The surface this nanobody covers is a patch of helices, with a strand along one side and loops around the rim, where aromatic and aliphatic side chains lie among a few charged ones. It belongs to a nitrate reductase from Paenibacillaceae, and the sequence here may be just one domain of that protein.

Target sequence: MMNDLSVVRSLELPHGYIAAGYVRNYIWDYLHGYHTRTPLNDIDVIYYNKEELDEEVEKKLEQQLKQATGNPLWSVKNQARMHIQNGNRPYLSIQDAISYWPETATAVAITLEADNRISYVCPHGLDDMFECRVRQSPLFKDEAYYQKRVRGKQWEAIWPKLTFIGL

Starting nanobody (VHH), 119 residues: EVQLVESGGGVVQPGGSLRLSCAASGFTFSDYGMSWVRQAPGKGPEWVSWILGDIPLYFYADSVKGRFTISRDNSKNTLYLQMNSLRPEDTALYYCATDANGPRFLRSSSQGTLVTVSS

Backbone model:
Amino acid sequence: MMNDLSVVRSLELPHGYIAAGYVRNYIWDYLHGYHTRTPLNDIDVIYYNKEELDEEVEKKLEQQLKQATGNPLWSVKNQARMHIQNGNRPYLSIQDAISYWPETATAVAITLEADNRISYVCPHGLDDMFECRVRQSPLFKDEAYYQKRVRGKQWEAIWPKLTFIGL
Amino acid sequence: EVQLVESGGGVVQPGGSLRLSCAASGFTFSDYGMSWVRQAPGKGPEWVSWILGDIPLYFYADSVKGRFTISRDNSKNTLYLQMNSLRPEDTALYYCATDANGPRFLRSSSQGTLVTVSS
């Protein structure tokens, strides 16, 4: 975790964070007493820069992270342009953008500050994450998509303490 | 072998402050994550605050964020919870936990320390 956060900080991204499954899975692994991290599908880096919306900038940043770490899983997305892809109004901030993510426990982002403190953004709080609850985010309106997504993830096989809300 | 002993609870008026302590032994204190959990009358366990063991990351439940501060003193093997601006809904049995003894558990074998917030 610290190595990944340090590499992302070195990019000096406007409002740069590691988010989503990276954070959620880390906490759920920890709460289950796993000493080896469960596999990740990706490492989601997000930032917010409304002054530069070109997707090629994101791809360059992804390539830099992959080359610097040897890890192919990096994903970089400028949240200032993601409303188009998500079918939403323009987002005002990182907190605004992630508040629309499908699960409350997924809507979390962390960053390493210049003083080596870690800070986080969690528009729906952390209670569902730390109490092992899978819940649809209040601002994510597509209940059928949420149900299909969660059923397809089969998270209960990885984390048996999880409780599922709204299925 | 892992031992956790909570103290510092008591009766306090709304708006008051308390500082809880958790004395730890039987493991290398600085190497492991620590947490505070509370159980209010008639409710299940509720996490309050968490320090991860291998990184400088502090988490707080939304209900206590801005009012409570978790800290640790490695020279005394002690975990603290500074509770300010206490409310009646903070009334609960408070206990600490560690991941030194395997997966985090909702309840330790200790009795905890009772905090009562009432006028």

Every structure and every change in binding described here is computed by a model, and none is measured. Residues are numbered sequentially along each chain, not by an antibody scheme. Each variant is made from the working design, the highest-ranked nanobody up to that point, and is compared with it. All swaps are in the binder.

The first variant pairs L57R with F59Y. Leu57, in the binder's second antigen-binding loop (CDR2), rests on target Ile118, while Phe59, on the strand that follows, sits among target Ile27, Tyr120, Leu126 and Phe130. The pair ranks lower, and the model cannot place the nanobody with confidence. Both swaps bring polar groups to a greasy surface, a plausible cost, though this variant cannot separate their effects.

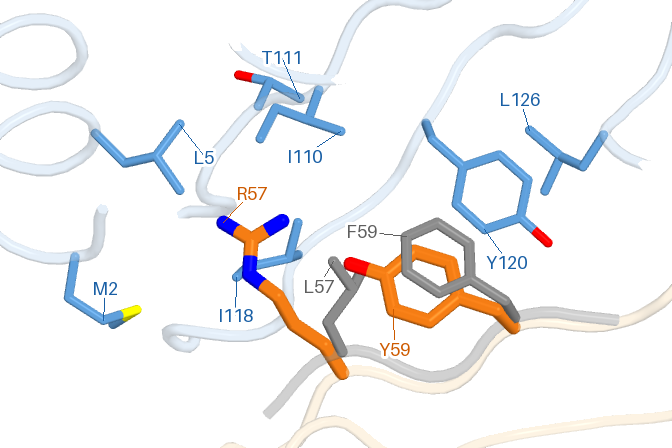
F59Y and L57R laid onto the working design's pose, with old side chains in gray, new ones in orange and target residues, including Ile118, Tyr120 and Leu126, in blue. These views use one predicted model apiece and draw its polar contacts as dashes; the text follows the consensus of the predictions, so the two can differ.

F59Y alone adds just a hydroxyl to the ring that meets target Ile27, Tyr120, Leu126 and Phe130. The result is a predicted loss, again without a reliable pose. This swap is therefore enough to lower the ranking, probably because the hydroxyl needs both room and a hydrogen-bond partner in a mostly nonpolar pocket.

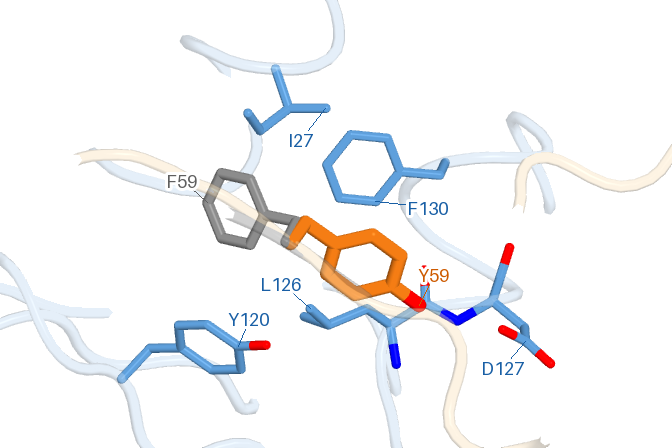
F59Y overlaid on the working design's pose, among target Ile27, Tyr120, Leu126 and Phe130.

Three CDR2 swaps come together in L52D, I55G and P56D. Binder Leu52 lies against target Tyr26 and Tyr30, Ile55 only grazes target Met2, Tyr26 and Ile118, and Pro56 touches Met2. This variant ranks far higher and becomes the working design.

Asp52 keeps both tyrosine contacts and adds a hydrogen bond to Tyr26, Gly55 has no lasting partner, and Asp56 stays on Met2. The nanobody also shifts, bringing in CDR1: its Asp31 meets target His35, and its Tyr32 lies on target Gly33 and hydrogen-bonds to His35. In exchange, binder Trp50 leaves target Leu31, and binder Asp99 loses its hydrogen bond to target Tyr30. Tyrosine offers a hydroxyl as well as a ring, so a carboxylate may suit this spot, but the credit belongs to the three swaps jointly.

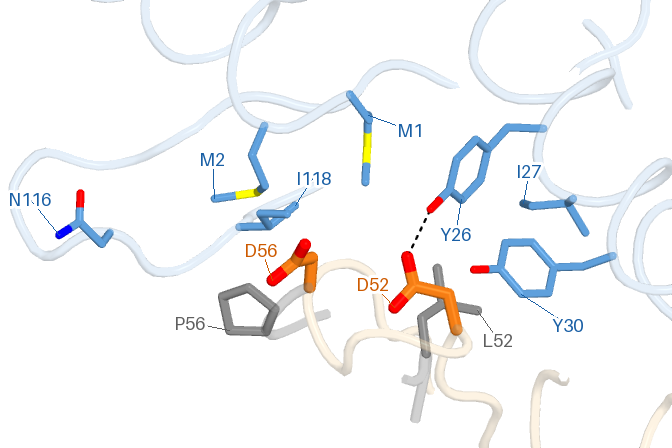
L52D and P56D, shown with target residues including Met2, Tyr26 and Tyr30.

In CDR3, R104M is combined with F105G. In the shifted pose, binder Arg104 leans on target Phe130 and hydrogen-bonds to its backbone, while Phe105 only brushes target Glu131. A predicted gain follows, and both swaps are carried forward. Neither new residue holds a steady contact, but the backbone of binder Gly102 now hydrogen-bonds to target Lys161. Binder Pro103 comes off that lysine, and Asp52 no longer packs against target Tyr26. Trimming two large side chains may let the loop settle more comfortably.

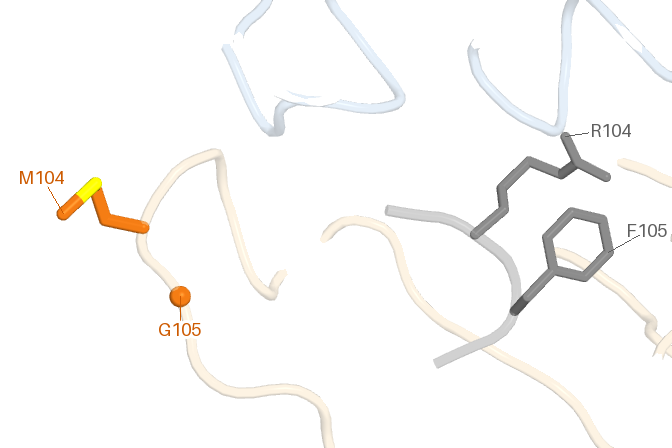
R104M and F105G, with the earlier binder laid onto the new pose and no target residue near enough to draw.

The next variant carries Y32N and W50E. Binder Tyr32 touches target Gly33 and hydrogen-bonds to His35, and Trp50, at the start of CDR2, lies against target Tyr30 and Phe130. It ranks far lower, and no dependable pose emerges. Two broad rings give way to smaller polar side chains, which likely removes packing and puts a charge against aromatic surface. Either swap could account for most of the loss.

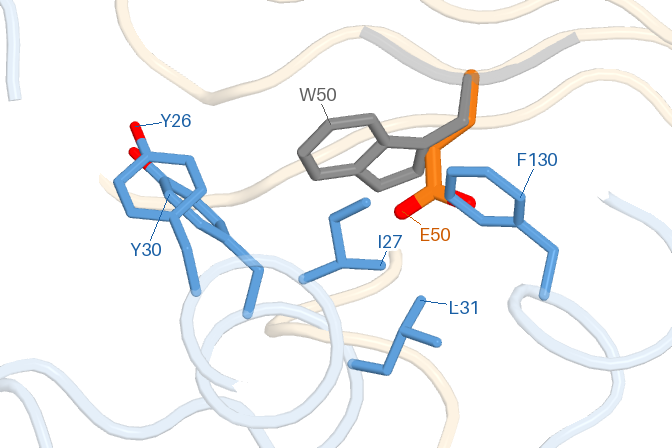
W50E laid onto the working design's pose, near target Ile27, Tyr30, Leu31 and Phe130.

G53D puts a side chain on a CDR2 glycine whose backbone hydrogen-bonds to target Tyr30. The variant ranks higher and takes over as the working design. Asp53 both hydrogen-bonds to Tyr30 and packs against it, and this fuller engagement may explain the gain. There are more distant changes too. Binder Trp47 gains packing and a backbone hydrogen bond with target Glu131, and Met104 reaches target Pro160, while Asp31 loosens from target His35 and Asp52 loses its hydrogen bond to target Tyr26.

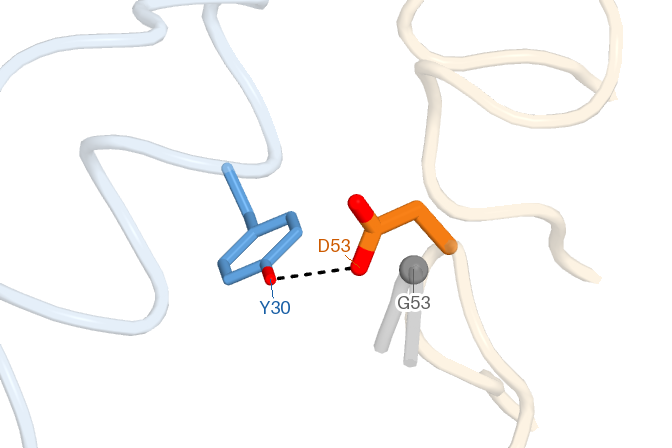
G53D beside target Tyr30.

G33W and F59M change two separate parts of the binder. Its own Gly33, in CDR1, scarcely reaches target Tyr30, and Phe59 still occupies the pocket of target Ile27, Tyr120, Leu126 and Phe130. The predicted loss is large, and the model finds no convincing placement. Tryptophan may not fit where glycine stood, and a flexible methionine may fill the pocket less well than a flat ring, but the two effects cannot be told apart.

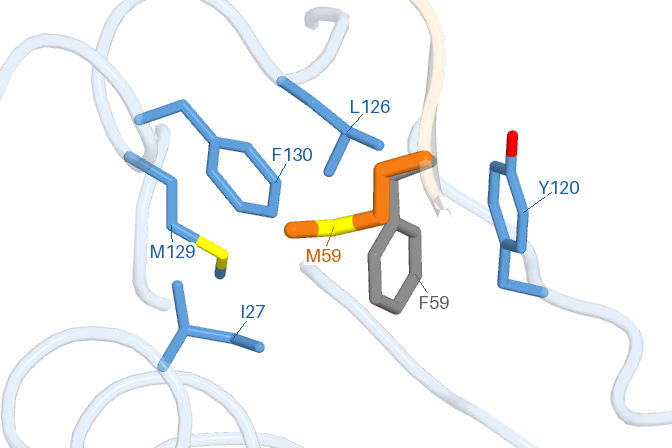
F59M overlaid on the working design's pose, with target Ile27, Tyr120, Leu126, Met129 and Phe130.

L57V, Y58V and F59W alter consecutive binder residues. Leu57 now touches target Tyr26 and Ile118, Tyr58 skims target Tyr120, and Phe59 fills its pocket. Together the swaps rank far lower. The nanobody adopts a different pose, with neither valine in steady contact and Trp59 against target Arg89, Pro90 and Leu92. Perhaps the larger ring cannot enter the original pocket, although the shorter valines could also contribute.

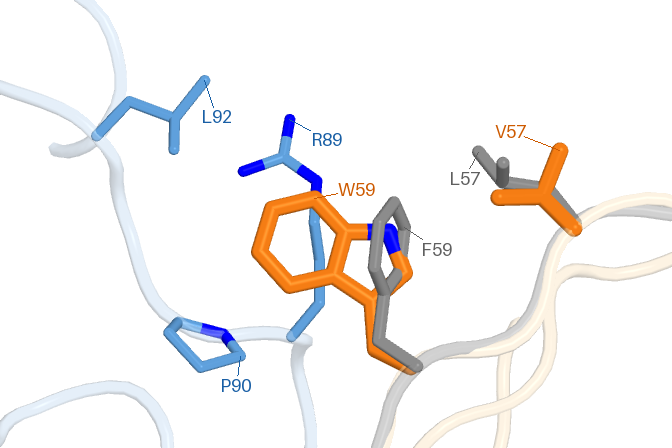
F59W and L57V with target Arg89, Pro90 and Leu92, the earlier binder laid onto the new pose.

L57Q exchanges the leucine lying on target Tyr26 and Ile118 for an amide of roughly similar size. This single swap brings a large predicted loss and leaves the pose uncertain. Position 57 appears to need a nonpolar side chain, since glutamine would have to shed water to lie against an isoleucine side chain that offers no hydrogen bond in return.

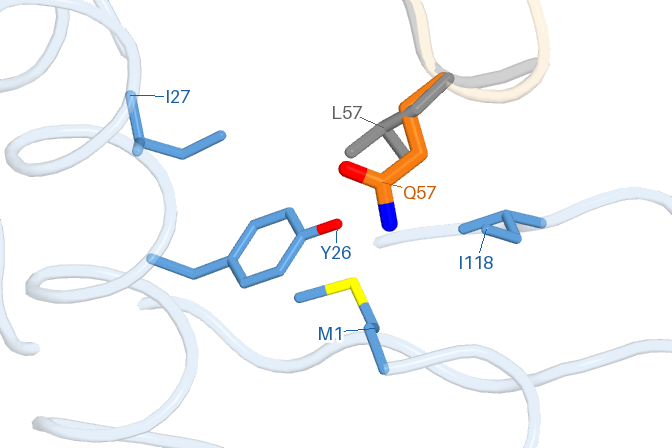
L57Q laid onto the working design's pose, near target Met1, Tyr26, Ile27 and Ile118.

With F59L, the binder residue facing target Ile27, Tyr120, Leu126 and Phe130 stays hydrophobic but is no longer aromatic. The variant ranks far lower and cannot be placed reliably. Greasiness alone seems insufficient here. Read alongside F59Y, the result suggests that the pocket prefers the reach and flat shape of phenylalanine, with nothing polar at its tip.

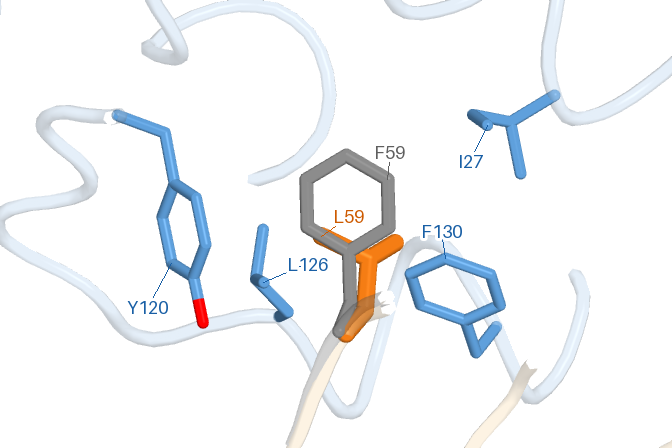
F59L overlaid on the working design's pose, among target Ile27, Tyr120, Leu126 and Phe130.

Another variant combines D52N, N101G and P103L. Binder Asp52 touches target Tyr30, and in CDR3, Asn101 has no regular partner while Pro103 nestles among target His32, Tyr34 and Pro160. The combination ranks lower. Asn52 keeps the Tyr30 contact and Gly101 remains free, but Leu103 merely grazes target Lys161, and binder Met104 comes off Pro160. The contacts point toward position 103, though three simultaneous swaps leave that unproven.

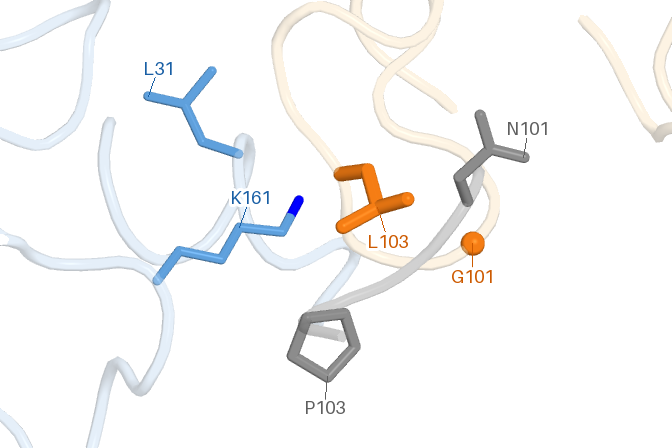
P103L and N101G with target Leu31 and Lys161, the earlier binder laid onto the new pose.

D99V replaces the aspartate at the base of CDR3, which rests against target Tyr30 and Leu31. The model predicts a large loss. Val99 touches target Leu31 and Gly33 but not Tyr30. Binder Tyr32 also loses its contact with target Gly33 and its hydrogen bond to His35, and the bond from binder Gly102 to target Lys161 disappears. A branched, nonpolar residue here may disturb the seating of both CDR1 and CDR3.

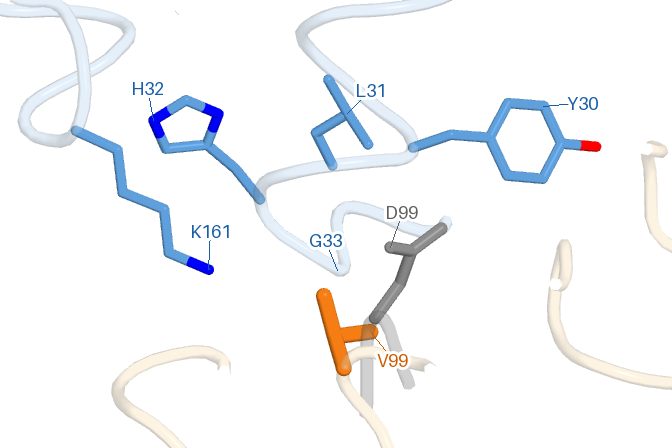
D99V with target Tyr30, Leu31, His32, Gly33 and Lys161.

D31Q, D52N and L57G are made together. Binder Asp31 is only lightly in touch with target His35, Asp52 meets target Tyr30, and Leu57 covers target Tyr26 and Ile118. This set ranks far lower, with no trustworthy pose. Removing the leucine side chain is a likely cause, given the result for L57Q, but the other two swaps cannot be excluded.

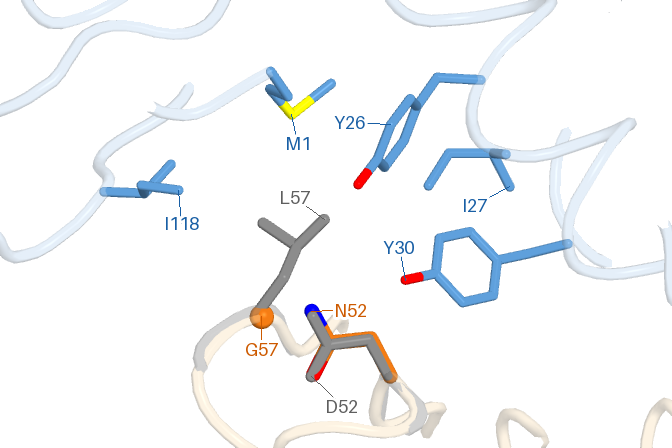
L57G and D52N laid onto the working design's pose, near target Tyr26, Tyr30 and Ile118.

D53Y puts an aromatic ring in place of the aspartate that touches and hydrogen-bonds to target Tyr30. The outcome is a predicted loss. Tyr53 still lies against Tyr30, but the hydrogen bond is gone. Glycine and aspartate both supply such a bond at this position, which suggests that extra bulk is a poor substitute for it.

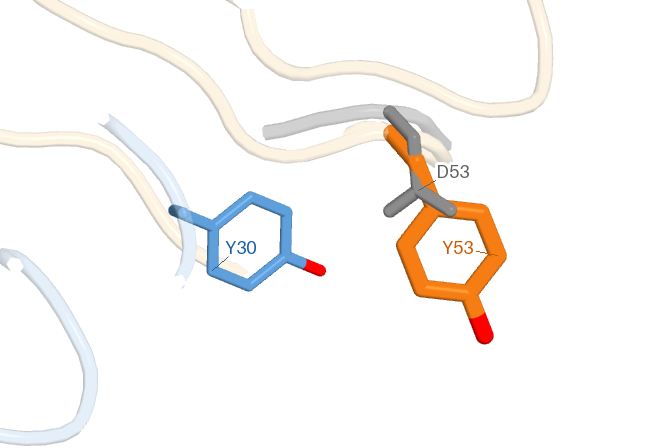
D53Y beside target Tyr30.

P103W enlarges the CDR3 residue tucked among target His32, Tyr34 and Pro160. It ranks lower than the working design. Trp103 leaves those partners for target Lys161, and binder Met104 loses touch with Pro160. Proline is compact and restricts its own backbone, so it probably both fits this recess and holds its neighbor in place.

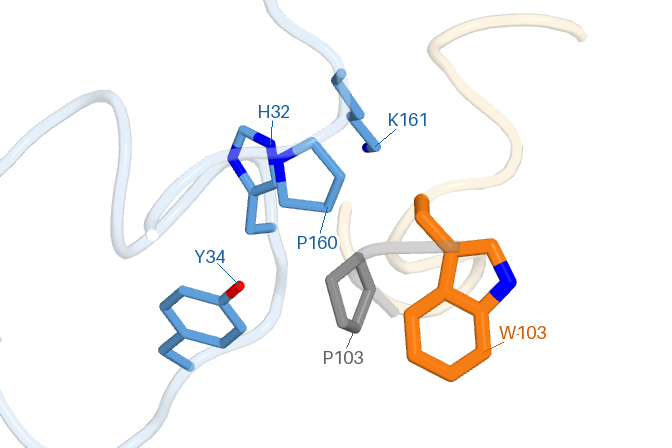
P103W with target His32, Tyr34, Pro160 and Lys161.

P103L on its own replaces the same proline, with its contacts to target His32, Tyr34 and Pro160, by an aliphatic side chain. Here the predicted loss is large. Leu103 makes only glancing contact with target Lys161, and binder Met104 again parts from Pro160. Leucine is smaller than tryptophan yet fares worse, so proline's shape seems to matter more than size alone.

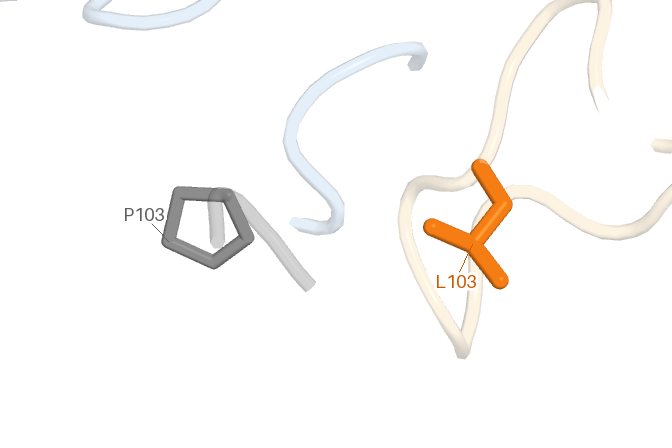
P103L, with the earlier binder laid onto the new pose and no target residue within drawing distance.

D52N is then paired with P103L, changing the aspartate on target Tyr30 and the proline among target His32, Tyr34 and Pro160. The pair ranks lower, though by less than P103L alone. Asn52 stays on Tyr30, Leu103 hardly reaches target Lys161, binder Met104 leaves Pro160, and binder Asp56 picks up target Met2. Asn52 may soften the loss in this setting, but the contacts do not clearly explain how.

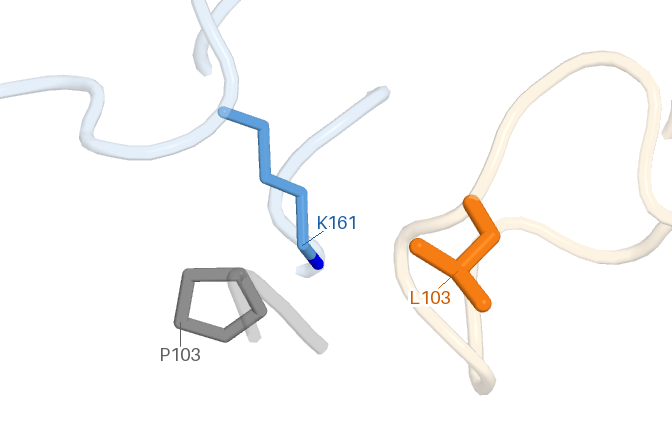
P103L with target Lys161, the earlier binder laid onto the new pose.

D99Y places a large ring where binder Asp99 meets target Tyr30 and Leu31. The variant ranks far lower. Tyr99 retains only Leu31, and although binder Asp31 regains target His35, CDR3 loses both the Gly102 hydrogen bond to target Lys161 and the Met104 contact with target Pro160. Valine also gives up Tyr30 and the Lys161 bond, so the small, polar aspartate probably helps position the loop.

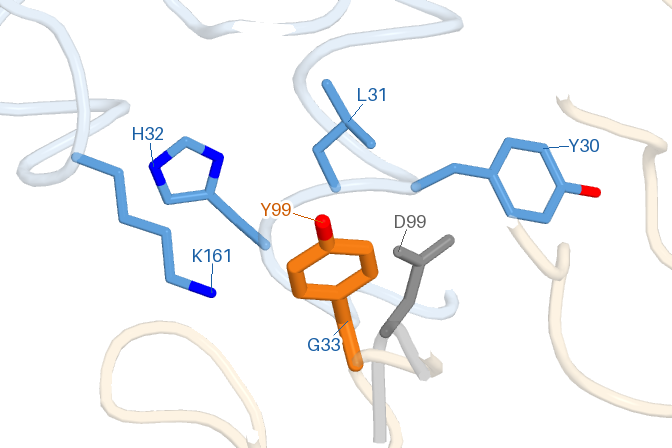
D99Y with target Tyr30, Leu31, His32, Gly33 and Lys161.

The best design overall carries L52D, G53D, I55G, P56D, R104M and F105G. It ranks far higher than the starting nanobody, and its interface is predicted with confidence.

Final sequence: EVQLVESGGGVVQPGGSLRLSCAASGFTFSDYGMSWVRQAPGKGPEWVSWIDDDGDLYFYADSVKGRFTISRDNSKNTLYLQMNSLRPEDTALYYCATDANGPMGLRSSSQGTLVTVSS

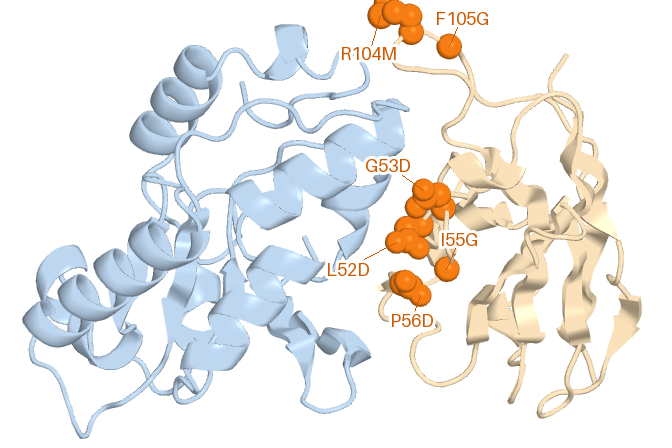
The whole final complex, with the target in pale blue, the binder in pale orange and the side chains that differ from the start as orange spheres.

Against this target, the predictions favor a closely fitted hydrophobic center. Binder Phe59 fills the pocket of target Ile27, Tyr120, Leu126 and Phe130, and binder Leu57 covers target Tyr26 and Ile118. The binder's Trp47 and Trp50 both meet target Phe130, and its Tyr32 hydrogen-bonds to target His35 at the rim, although no variant tests any of these three alone.

Around target Tyr30, they favor small polar side chains: a hydrogen-bonding aspartate at binder position 53, another aspartate at 99 and, with less certainty, one at 52, which arrives together with Gly55 and Asp56. In CDR3 they favor Pro103 against target His32, Tyr34 and Pro160, along with the Met104 and Gly105 pair, which accompanies a backbone hydrogen bond from binder Gly102 to target Lys161. For predicted binding, the changes to avoid in the binder are a polar residue at 57, even close substitutes for phenylalanine at 59, a ring that forfeits the hydrogen bond at 53, nonpolar or aromatic replacements at 99, and larger side chains in place of the proline at 103.